Mutating an antibody Fv against an archaeal leucine-rich repeat protein

The target is a leucine-rich repeat domain-containing protein from an Altiarchaeales archaeon.

Target sequence: MKTVSPDDARGLILSGKAPSGLHVEGYLYLHGCTSINSLPEGLHVGGYLYLVGCTSLKSLPEGMHVRGSLYLFKCTSLKRLPYSIHVGGSILCDPELIENLPYEDLPLYMGLKWDNQKTFDKRLEGAL

Starting Fv, with each chain numbered sequentially: VH: EVKLQESGPSLVKPSQTLSLTCSVTGDSITRRGWSWIRQFPGNRLEYMGFVSGRGLIHYNPSLKSRISITRDTSKNQYYLDLNSVTTEDTAVYYCANSSKGYWGQGTTVTVSS VL: DIELTQSPATLSVTPGNSVSISCRASQSLLRSTGKNLLFWYQQKSHESPRLLIKYASTLMSGIPSRFSGSGSGTDFTLSINSVETEDLAVYFCQQYYPLPTTFGGGTKLEIK

The two are predicted to dock like this:
Amino acid sequence: MKTVSPDDARGLILSGKAPSGLHVEGYLYLHGCTSINSLPEGLHVGGYLYLVGCTSLKSLPEGMHVRGSLYLFKCTSLKRLPYSIHVGGSILCDPELIENLPYEDLPLYMGLKWDNQKTFDKRLEGAL
Amino acid sequence: EVKLQESGPSLVKPSQTLSLTCSVTGDSITRRGWSWIRQFPGNRLEYMGFVSGRGLIHYNPSLKSRISITRDTSKNQYYLDLNSVTTEDTAVYYCANSSKGYWGQGTTVTVSS
Amino acid sequence: DIELTQSPATLSVTPGNSVSISCRASQSLLRSTGKNLLFWYQQKSHESPRLLIKYASTLMSGIPSRFSGSGSGTDFTLSINSVETEDLAVYFCQQYYPLPTTFGGGTKLEIK
């Protein structure tokens, strides 16, 4: 049984004690959490996931599932996405994140929705 | 000039694993994505799977857990294993980057007792 | 998965006449940039497919200008003006949006 409230999930993640497969009921707000360098593998968020300003976050975990939208503004250390990421809404991020995704991996992300879809599609067409 | 060449057995018995190699020359397999595509008798084409330049993998859900794609970057090769084959897996197998127009010449694999 | 339906399955034509081949997608292939991720291939007997047209309408280098592509969204057409005997082949459409990429069932062009 791994379903927890947003407050409990925040505490587990900040303390480094979040188990793999952690299921968060509702939205998860981690705005400005500069100490976080990773999230638990298989993290499931039942609503929106806010990671705005997580400047030490270097990667997102494989198997991450966000039922709503994923907010990645000012994630300045984030250079790539996992293949097995599910986002029910849109990914909202600085254009720089899209521009820096590995060119050869772009076909893997063509099913995701982006707040700046045209930026992604232009990069994808160059890759194809 | 980019060239792709399939190699492997032309005859495989039912229930065995079909193993193929794609040898790539003229480009590094780390610089773009590469696919396996097969063509059945009657011309139907089926995408099987994809490996990105960084080694991320996508499989066609129609092949589920029967398919495995791996690579050896030092040999500039990528591989197909298809488990538990049946006569319905008889096809011409291509390695390809189809959106760039790169196709191997294809290798015919017959699955028969 | 996106289904591509090609028609006709077989087409017979006298050299010098023009033909059109239809490809219909079960979902729109149009991206936000205005490009359609739809590709056309020619496959001659005992050969691998040859890419003719990318993005629905962009003719590949080295392909004769008698080939052209048109359409947007879900309806696409490959046209061959003044068919030549060397055009005897099977023609396929392919979508690349999103994975898994899928192909049409093919159209066999026969010369009479």
């Amino acid at each position: 049984m791994k379903t927890v409230s947003p407050d409990d999930a925040r505490g587990l993640i900040l303390s480094g004690k979040a188990p793999s497969g952690l299921h968060v009921e509702g939205y998860l707000y981690l705005h400005g959490c500069t100490s976080i360098n990773s999230l638990p593998e298989g993290l499931h968020v039942g609503g929106y996931l806010y990671l705005v300003g997580c400047t030490s976050l270097k990667s997102l975990p494989e198997g991450m599932h966000v039922r709503g939208s994923l907010y990645l503004f000012k994630c300045t250390s984030l250079k790539r996405l996992p293949y097995s990421i599910h986002v029910g809404g849109s990914i909202l991020c600085d254009p720089e994140l899209i521009e820096n995704l590995p060119y050869e991996d772009l076909p893997l992300y063509m099913g995701l929705k982006w707040d700046n879809q045209k930026t992604f599609d232009k990069r994808l067409e160059g890759a194809l | 000039e980019v060239k792709l060449q399939e190699s492997g057995p032309s005859l495989v018995k039912p229930s065995q694993t079909l193993s193929l190699t794609c040898s790539v020359t003229g480009d590094s397999i780390t610089r773009r994505g590469w696919s396996w595509i097969r063509q059945f008798p009657g011309n139907r084409l089926e995408y099987m799977g994809f490996v990105s330049g960084r080694g991320l993998i996508h499989y066609n859900p129609s092949l589920k857990s029967r398919i495995s794609i791996t690579r050896d970057t030092s040999k500039n090769q990528y591989y197909l294993d298809l488990n538990s084959v049946t006569t319905e897996d008889t096809a011409v197998y291509y390695c390809a980057n189809s959106s760039k127009g790169y196709w191997g010449q294809g290798t015919t694999v017959t699955v028969s007792s | 998965d996106i289904e591509l339906t090609q028609s006709p399955a077989t087409l017979s034509v006298t050299p010098g006449n023009s033909v059109s081949i239809s490809c219909r997608a079960s979902q729109s292939l149009l991206r936000s940039t205005g490009k359609n991720l739809l590709f056309w291939y020619q496959q001659k007997s005992h050969e691998s497919p040859r890419l003719l047209i990318k993005y629905a309408s962009t003719l590949m280098s080295g392909i004769p200008s008698r080939f052209s592509g048109s359409g947007s969204g879900t309806d696409f057409t490959l046209s061959i003006n003044s068919v030549e005997t060397e055009d005897l082949a099977v023609y396929f459409c392919q979508q690349y949006y999103p994975l898994p990429t899928t192909f049409g069932g093919g159209t066999k062009l026969e010369i009479k």

Every structure and binding outcome described here comes from computational prediction rather than measurement.

The first mutant, heavy-chain Leu56Tyr/light-chain Ser32Gly, is predicted to bind far worse than the starting design. Originally, Leu56 in CDR-H2 rests against target Tyr83, Asp105 and Leu108, while Ser32 in CDR-L1 touches target Gln117 and hydrogen-bonds to Asp121 and the Lys118 backbone. The mutant has no reliable docked structure. Tyrosine may crowd its site, and glycine has no hydroxyl for bonding, but either could be responsible.

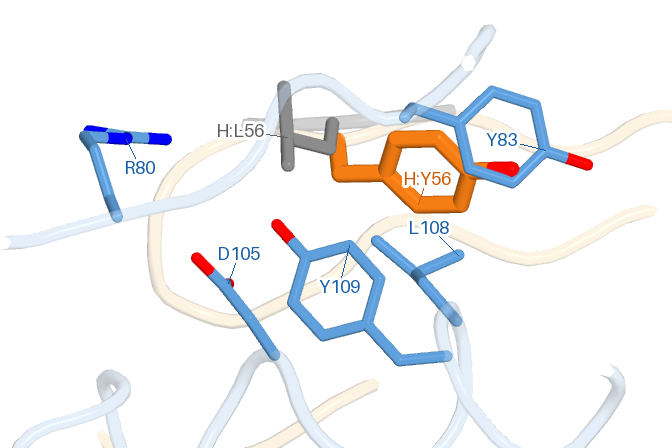
Heavy-chain Leu56Tyr laid onto the earlier pose near target Tyr83, Asp105 and Leu108, with the old side chain gray, the new one orange and target residues blue. The close-ups each come from a single predicted structure, whose polar contacts are dashed; the text counts only contacts that most of the models share.

Heavy-chain Lys100Phe/light-chain Thr33Ser is predicted to bind worse than the starting design. Lys100 in CDR-H3 hydrogen-bonds to the backbone of target Leu128, which a phenylalanine side chain cannot do. Thr33 in CDR-L1 lies against the target helix at Asp121, Lys122 and Glu125, hydrogen-bonding to the last. Serine keeps the hydroxyl but lacks a methyl group, so it may fit less snugly, though the mutant's placement is too uncertain to tell.

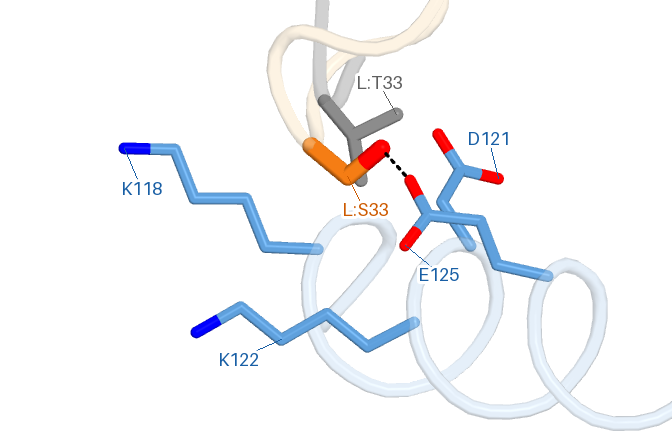
Light-chain Thr33Ser beside target Asp121, Lys122 and Glu125.

With heavy-chain Arg31Ile/Ser99Arg, the Fv is predicted to bind far worse. Arg31 in CDR-H1 only grazes target Glu104, and Ser99 in CDR-H3 only grazes target Leu128, so these contacts explain little, and no dependable complex emerges. Perhaps arginine is too large for position 99, or losing a positive charge near Glu104 matters.

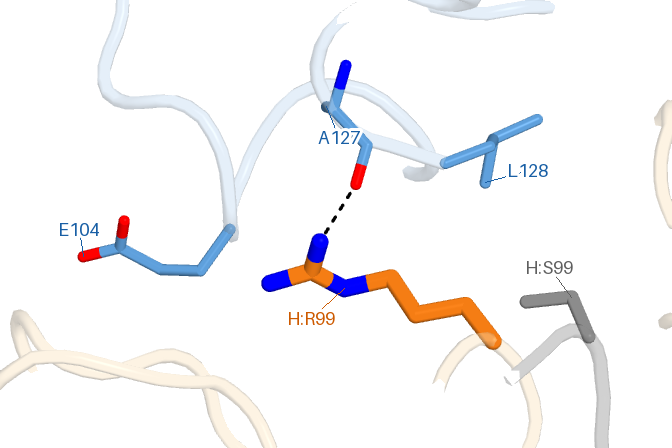
Heavy-chain Ser99Arg with target Glu104, Ala127 and Leu128.

Light-chain Ser32Asn/Thr33Leu is also predicted to bind far worse than the starting design. The model cannot settle on a binding position. Both original residues are small and hydrogen-bond to the target helix, at Asp121 and Glu125 respectively. Asparagine is polar but bigger, and leucine puts a hydrocarbon beside acidic groups, so both plausibly disturb a close polar fit.

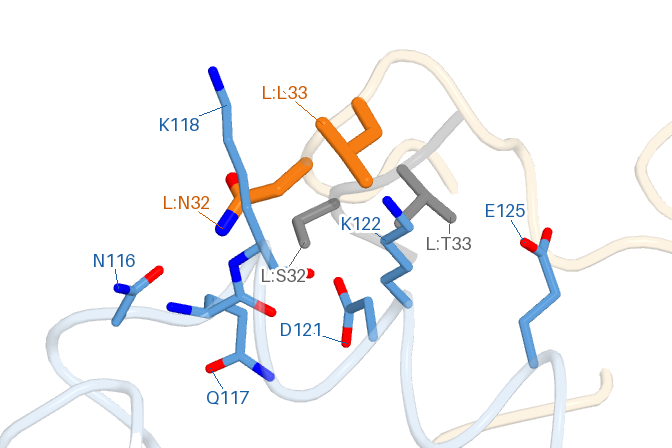
Light-chain Ser32Asn/Thr33Leu beside target Lys118, Asp121 and Glu125.

Heavy-chain Arg54Ser/Leu56Gly is predicted to bind far better and becomes the current lead. Arg54 in CDR-H2 lay against target Pro102, Glu104 and Asp105, but also against the like-charged Arg80. Ser54 instead hydrogen-bonds to target Glu104 and Asp105 and, through a backbone bond, to Tyr83. Gly56 only brushes target Tyr83 and Leu108, while light-chain Leu99 gains contact with target Met110. Removing repulsion and bulk probably lets the loop settle into better hydrogen bonds, although the two mutations cannot be credited separately.

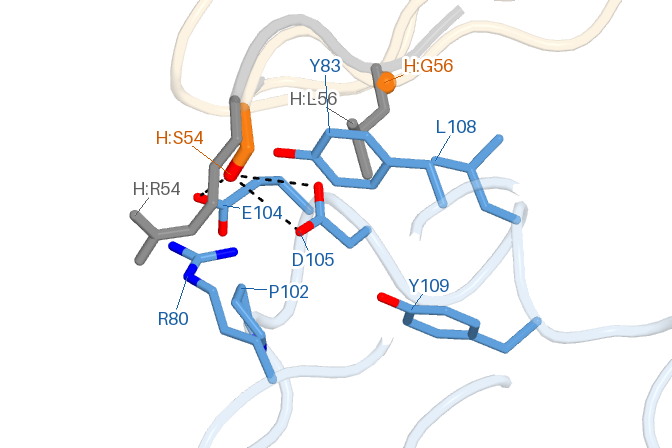
Heavy-chain Arg54Ser/Leu56Gly among target Arg80, Tyr83, Glu104 and Asp105.

Adding heavy-chain Gly53Thr/light-chain Tyr97Phe gives a mutant predicted to bind far worse than the current lead. Both positions previously made only glancing contact. Now Thr53 touches target Glu104 and hydrogen-bonds to Asp105, and Phe97 in CDR-L3 rests on target Met110. However, heavy-chain Ser54 loses its backbone bond with target Tyr83, and heavy-chain Ser99 loses the packing against target Leu128 that it has in the lead. New contacts can apparently come at the cost of the surrounding fit.

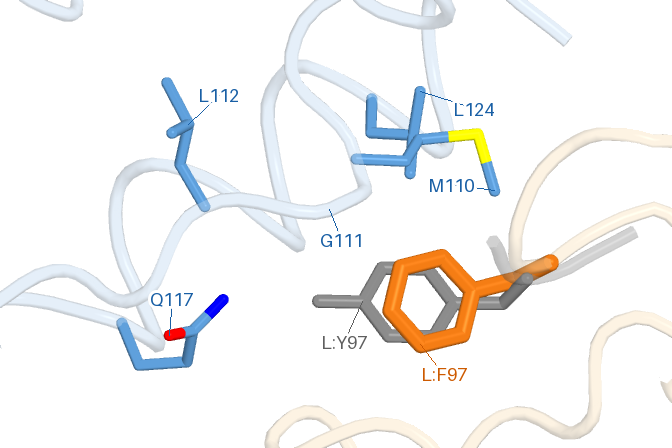
Light-chain Tyr97Phe near target Met110.

Heavy-chain Ser54Asn/light-chain Ser32Asn is predicted to bind far worse than the current lead. Each serine hydrogen-bonds to acidic target residues, Ser54 to Glu104 and Asp105, and Ser32 to Asp121. Asparagine can donate hydrogen bonds too, but its longer reach may not suit these sites. Without a trustworthy structure, that remains an inference.

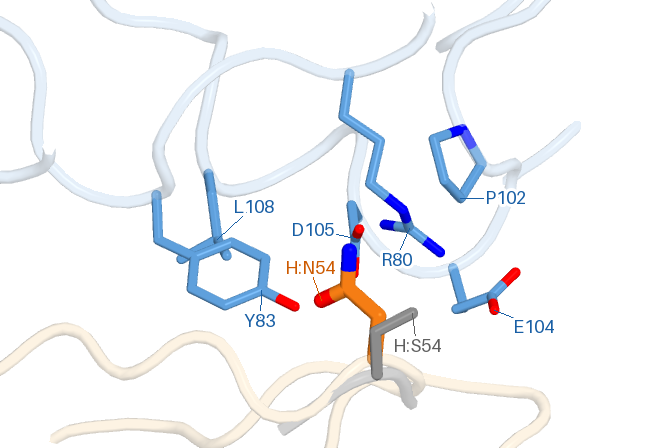
Heavy-chain Ser54Asn laid onto the earlier pose near target Tyr83, Glu104 and Asp105.

For heavy-chain Gly56Leu/light-chain Tyr97Lys, the prediction is far worse binding. The restored leucine packs against target Asp105 and Leu108, and Lys97, like the tyrosine, scarcely reaches target Met110. Heavy-chain Ser54 gains a hydrogen bond to target Arg80 but loses its backbone bond with Tyr83, and light-chain Arg31 picks up target Leu124. Bulk at position 56 may shift CDR-H2, though the added lysine could also contribute.

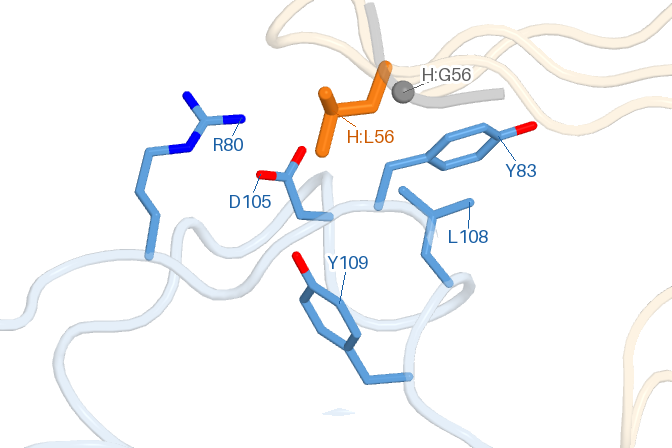
Heavy-chain Gly56Leu near target Tyr83, Asp105 and Leu108.

The mutant heavy-chain Phe50Met/light-chain Leu99Asp is predicted to bind worse. Phe50 in CDR-H2 covered target Pro107 and Leu108, whereas methionine just skims Leu108. Leu99 in CDR-L3 rested on target Met110, whereas aspartate makes no lasting contact. Heavy-chain Ser52 also stops packing against target Asp105. This nonpolar patch seems to suit a broad ring and an uncharged partner better than a flexible chain and a carboxylate.

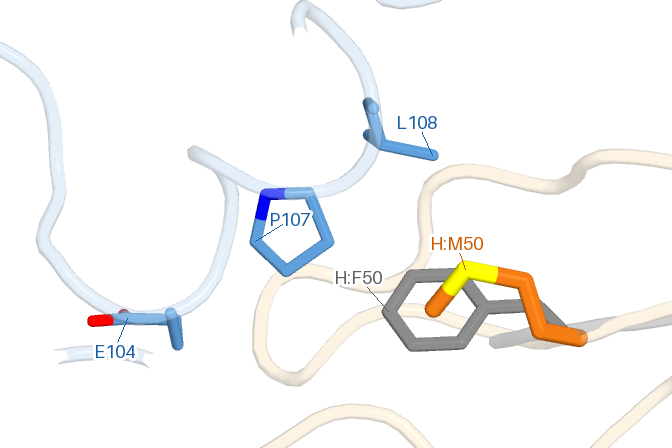
Heavy-chain Phe50Met beside target Pro107 and Leu108.

Heavy-chain Gly55Tyr/light-chain Thr33Gly is predicted to bind far worse than the current lead. Gly55 sits at the fringe of target Tyr83, in a CDR-H2 turn that may need glycine's flexibility. Glycine at light-chain 33 gives up the hydroxyl and carbon atoms that meet target Glu125 and its neighbors. No convincing complex is available to distinguish these explanations.

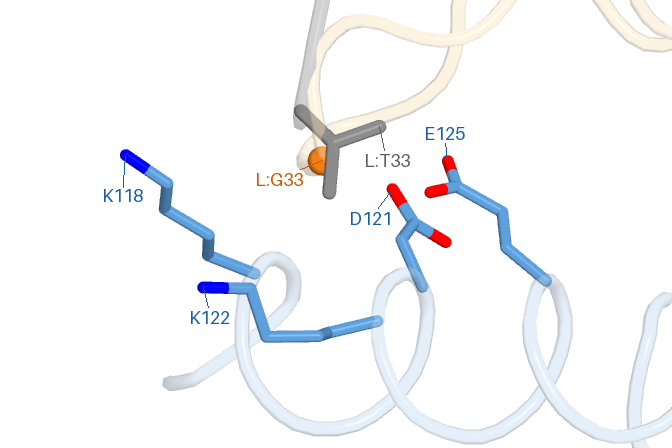
Light-chain Thr33Gly laid onto the earlier pose beside target Asp121, Lys122 and Glu125.

Next, heavy-chain Gly56Ile/Ser99Met is predicted to bind far worse. In the lead, Gly56 lightly touches target Tyr83 and Leu108, and Ser99 sits against target Leu128. Hydrophobic replacements might seem well matched to those leucines, yet the mutant cannot be docked with confidence. Limited space would fit both this result and the earlier enlargements at these positions.

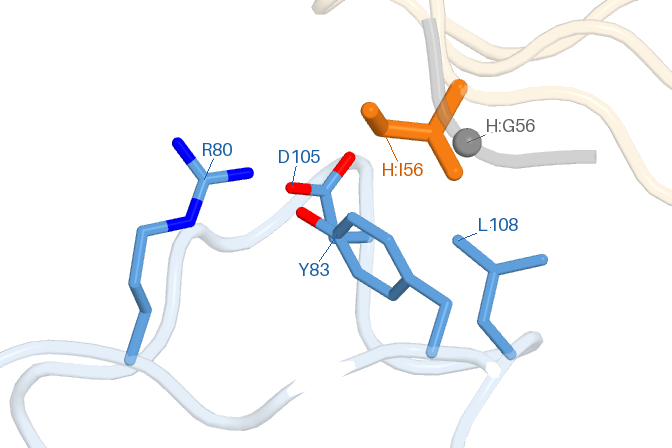
Heavy-chain Gly56Ile near target Tyr83 and Leu108.

Light-chain Ser32Gly/Tyr96His is likewise predicted to bind far worse than the current lead. Ser32's hydrogen bonds to target Lys118 and Asp121 disappear, leaving glycine in faint contact with Asp121. Tyr96 in CDR-L3 spanned target Met110 and Leu128, but the smaller, more polar histidine hardly reaches either. Polar anchoring and nonpolar packing are lost together, and both probably matter.

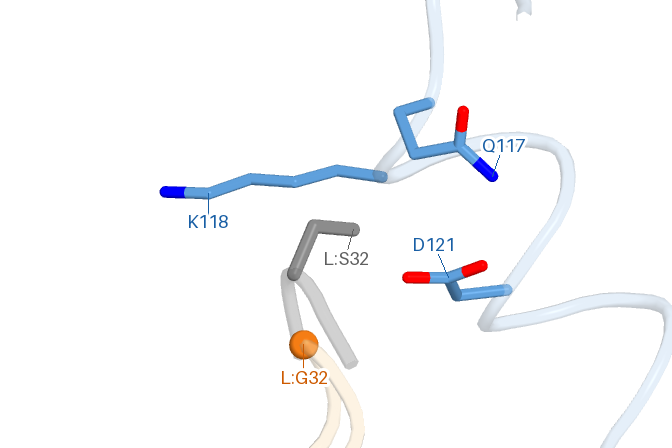
Light-chain Ser32Gly beside target Gln117, Lys118 and Asp121.

With heavy-chain Lys100Gln/light-chain Tyr97Gln, the design is predicted to bind worse. Gln100 keeps lysine's packing and hydrogen bond at target Leu128, and Gln97 remains marginal to target Met110, so the contacts do not explain the decline. Leu128 ends the modelled target chain, and its terminal carboxylate may prefer a positive partner.

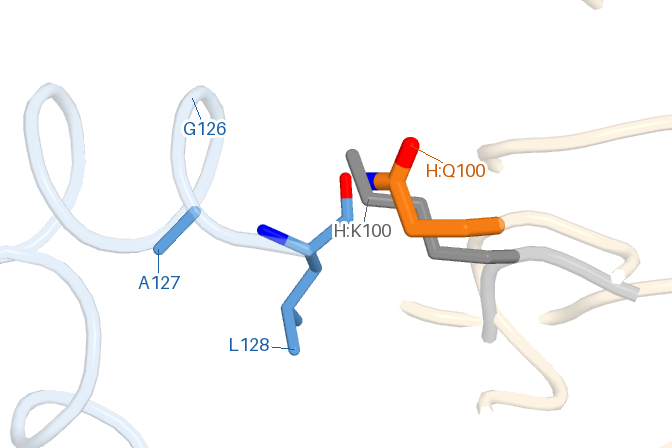
Heavy-chain Lys100Gln beside target Ala127 and Leu128.

Light-chain Leu99Phe/Thr101Leu is predicted to bind better and takes over as the current lead, retaining heavy-chain Ser54 and Gly56. Where Leu99 reached only target Met110, Phe99 also covers Pro107 and Leu108. Position 101, also in CDR-L3, has no persistent target contact before or after. The ring's wider nonpolar coverage is the likeliest explanation, but an indirect contribution from Leu101 cannot be excluded.

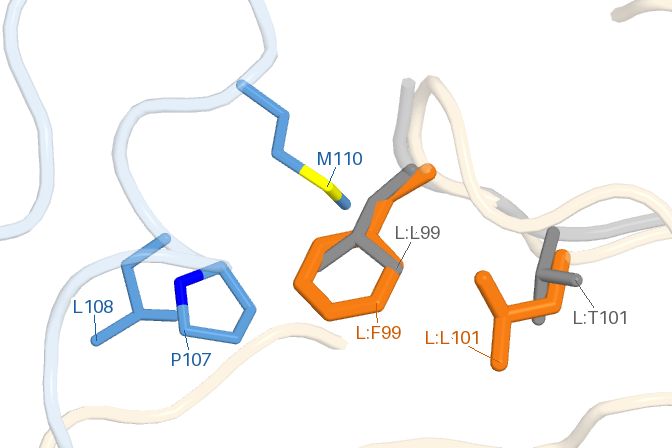
Light-chain Leu99Phe/Thr101Leu with target Pro107, Leu108 and Met110.

Heavy-chain Arg31Lys/Lys100Arg is predicted to bind about as well as the current lead and is not carried forward. Lys31 grazes target Glu104 as arginine did. Arg100 still packs against target Leu128, while its hydrogen bond moves to the backbone of Ala127. Both swaps preserve positive charge, which may be why they are tolerated.

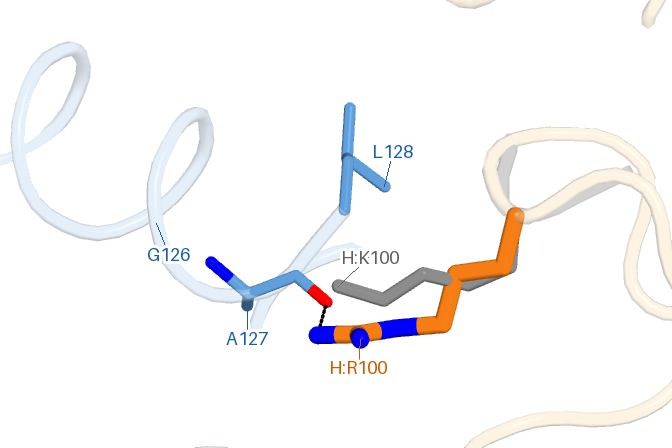
Heavy-chain Lys100Arg beside target Ala127 and Leu128.

Heavy-chain Ser52Lys/Ser99Tyr is predicted to bind far worse, leaving the current lead unchanged. Ser52 in CDR-H2 hydrogen-bonds to target Asp105 and nestles against Leu108, while Ser99 meets target Leu128. The mutant yields no credible arrangement. Lysine complements aspartate in charge but may be too long here, and tyrosine again adds bulk at position 99.

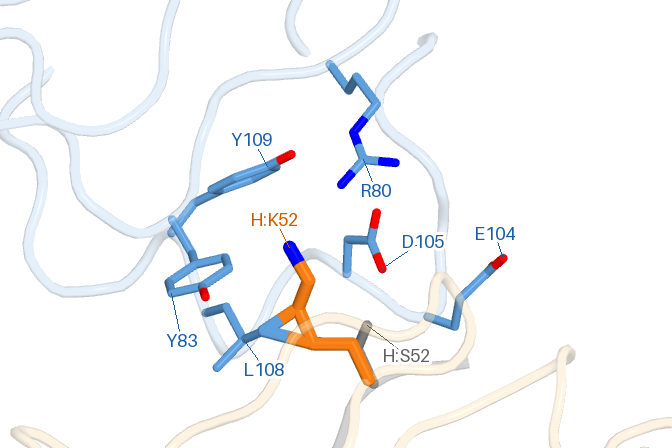
Heavy-chain Ser52Lys near target Asp105 and Leu108.

The best design overall combines heavy-chain Arg54Ser/Leu56Gly with light-chain Leu99Phe/Thr101Leu. Its interface is modelled with confidence, and it is predicted to bind far better than the starting design.

Final sequence: VH: EVKLQESGPSLVKPSQTLSLTCSVTGDSITRRGWSWIRQFPGNRLEYMGFVSGSGGIHYNPSLKSRISITRDTSKNQYYLDLNSVTTEDTAVYYCANSSKGYWGQGTTVTVSS VL: DIELTQSPATLSVTPGNSVSISCRASQSLLRSTGKNLLFWYQQKSHESPRLLIKYASTLMSGIPSRFSGSGSGTDFTLSINSVETEDLAVYFCQQYYPFPLTFGGGTKLEIK

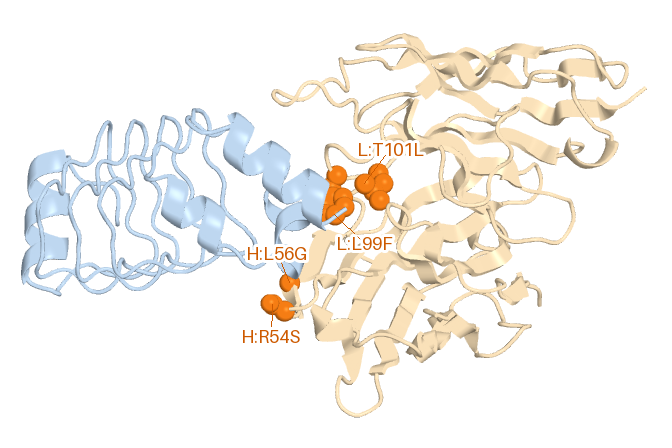
The final complex, with the target pale blue, the binder pale orange and side chains that differ from the start as orange spheres.

The predictions favor small polar residues against this target's acidic groups. Heavy-chain Ser52 and Ser54 serve target Glu104 and Asp105, with glycines at 53, 55 and 56 apparently leaving room. Light-chain Ser32 and Thr33 serve target Asp121 and Glu125, supported by a salt bridge from light-chain Arg31 and a hydrogen bond from light-chain Tyr55. On the nonpolar surface of target Pro107, Leu108, Met110 and Leu128, the predictions favor aromatic rings: heavy-chain Phe50 and light-chain Tyr96 and Phe99. Near the target's chain end, they favor lysine or arginine at heavy-chain 100 and a small residue at heavy-chain 99.

Because every mutation was tried in a pair, these preferences are inferences. They argue against crowding heavy-chain 52 to 56 or 99, placing positive charge beside target Arg80, putting a carboxylate against target Met110, and replacing light-chain Ser32, Thr33 or Tyr97.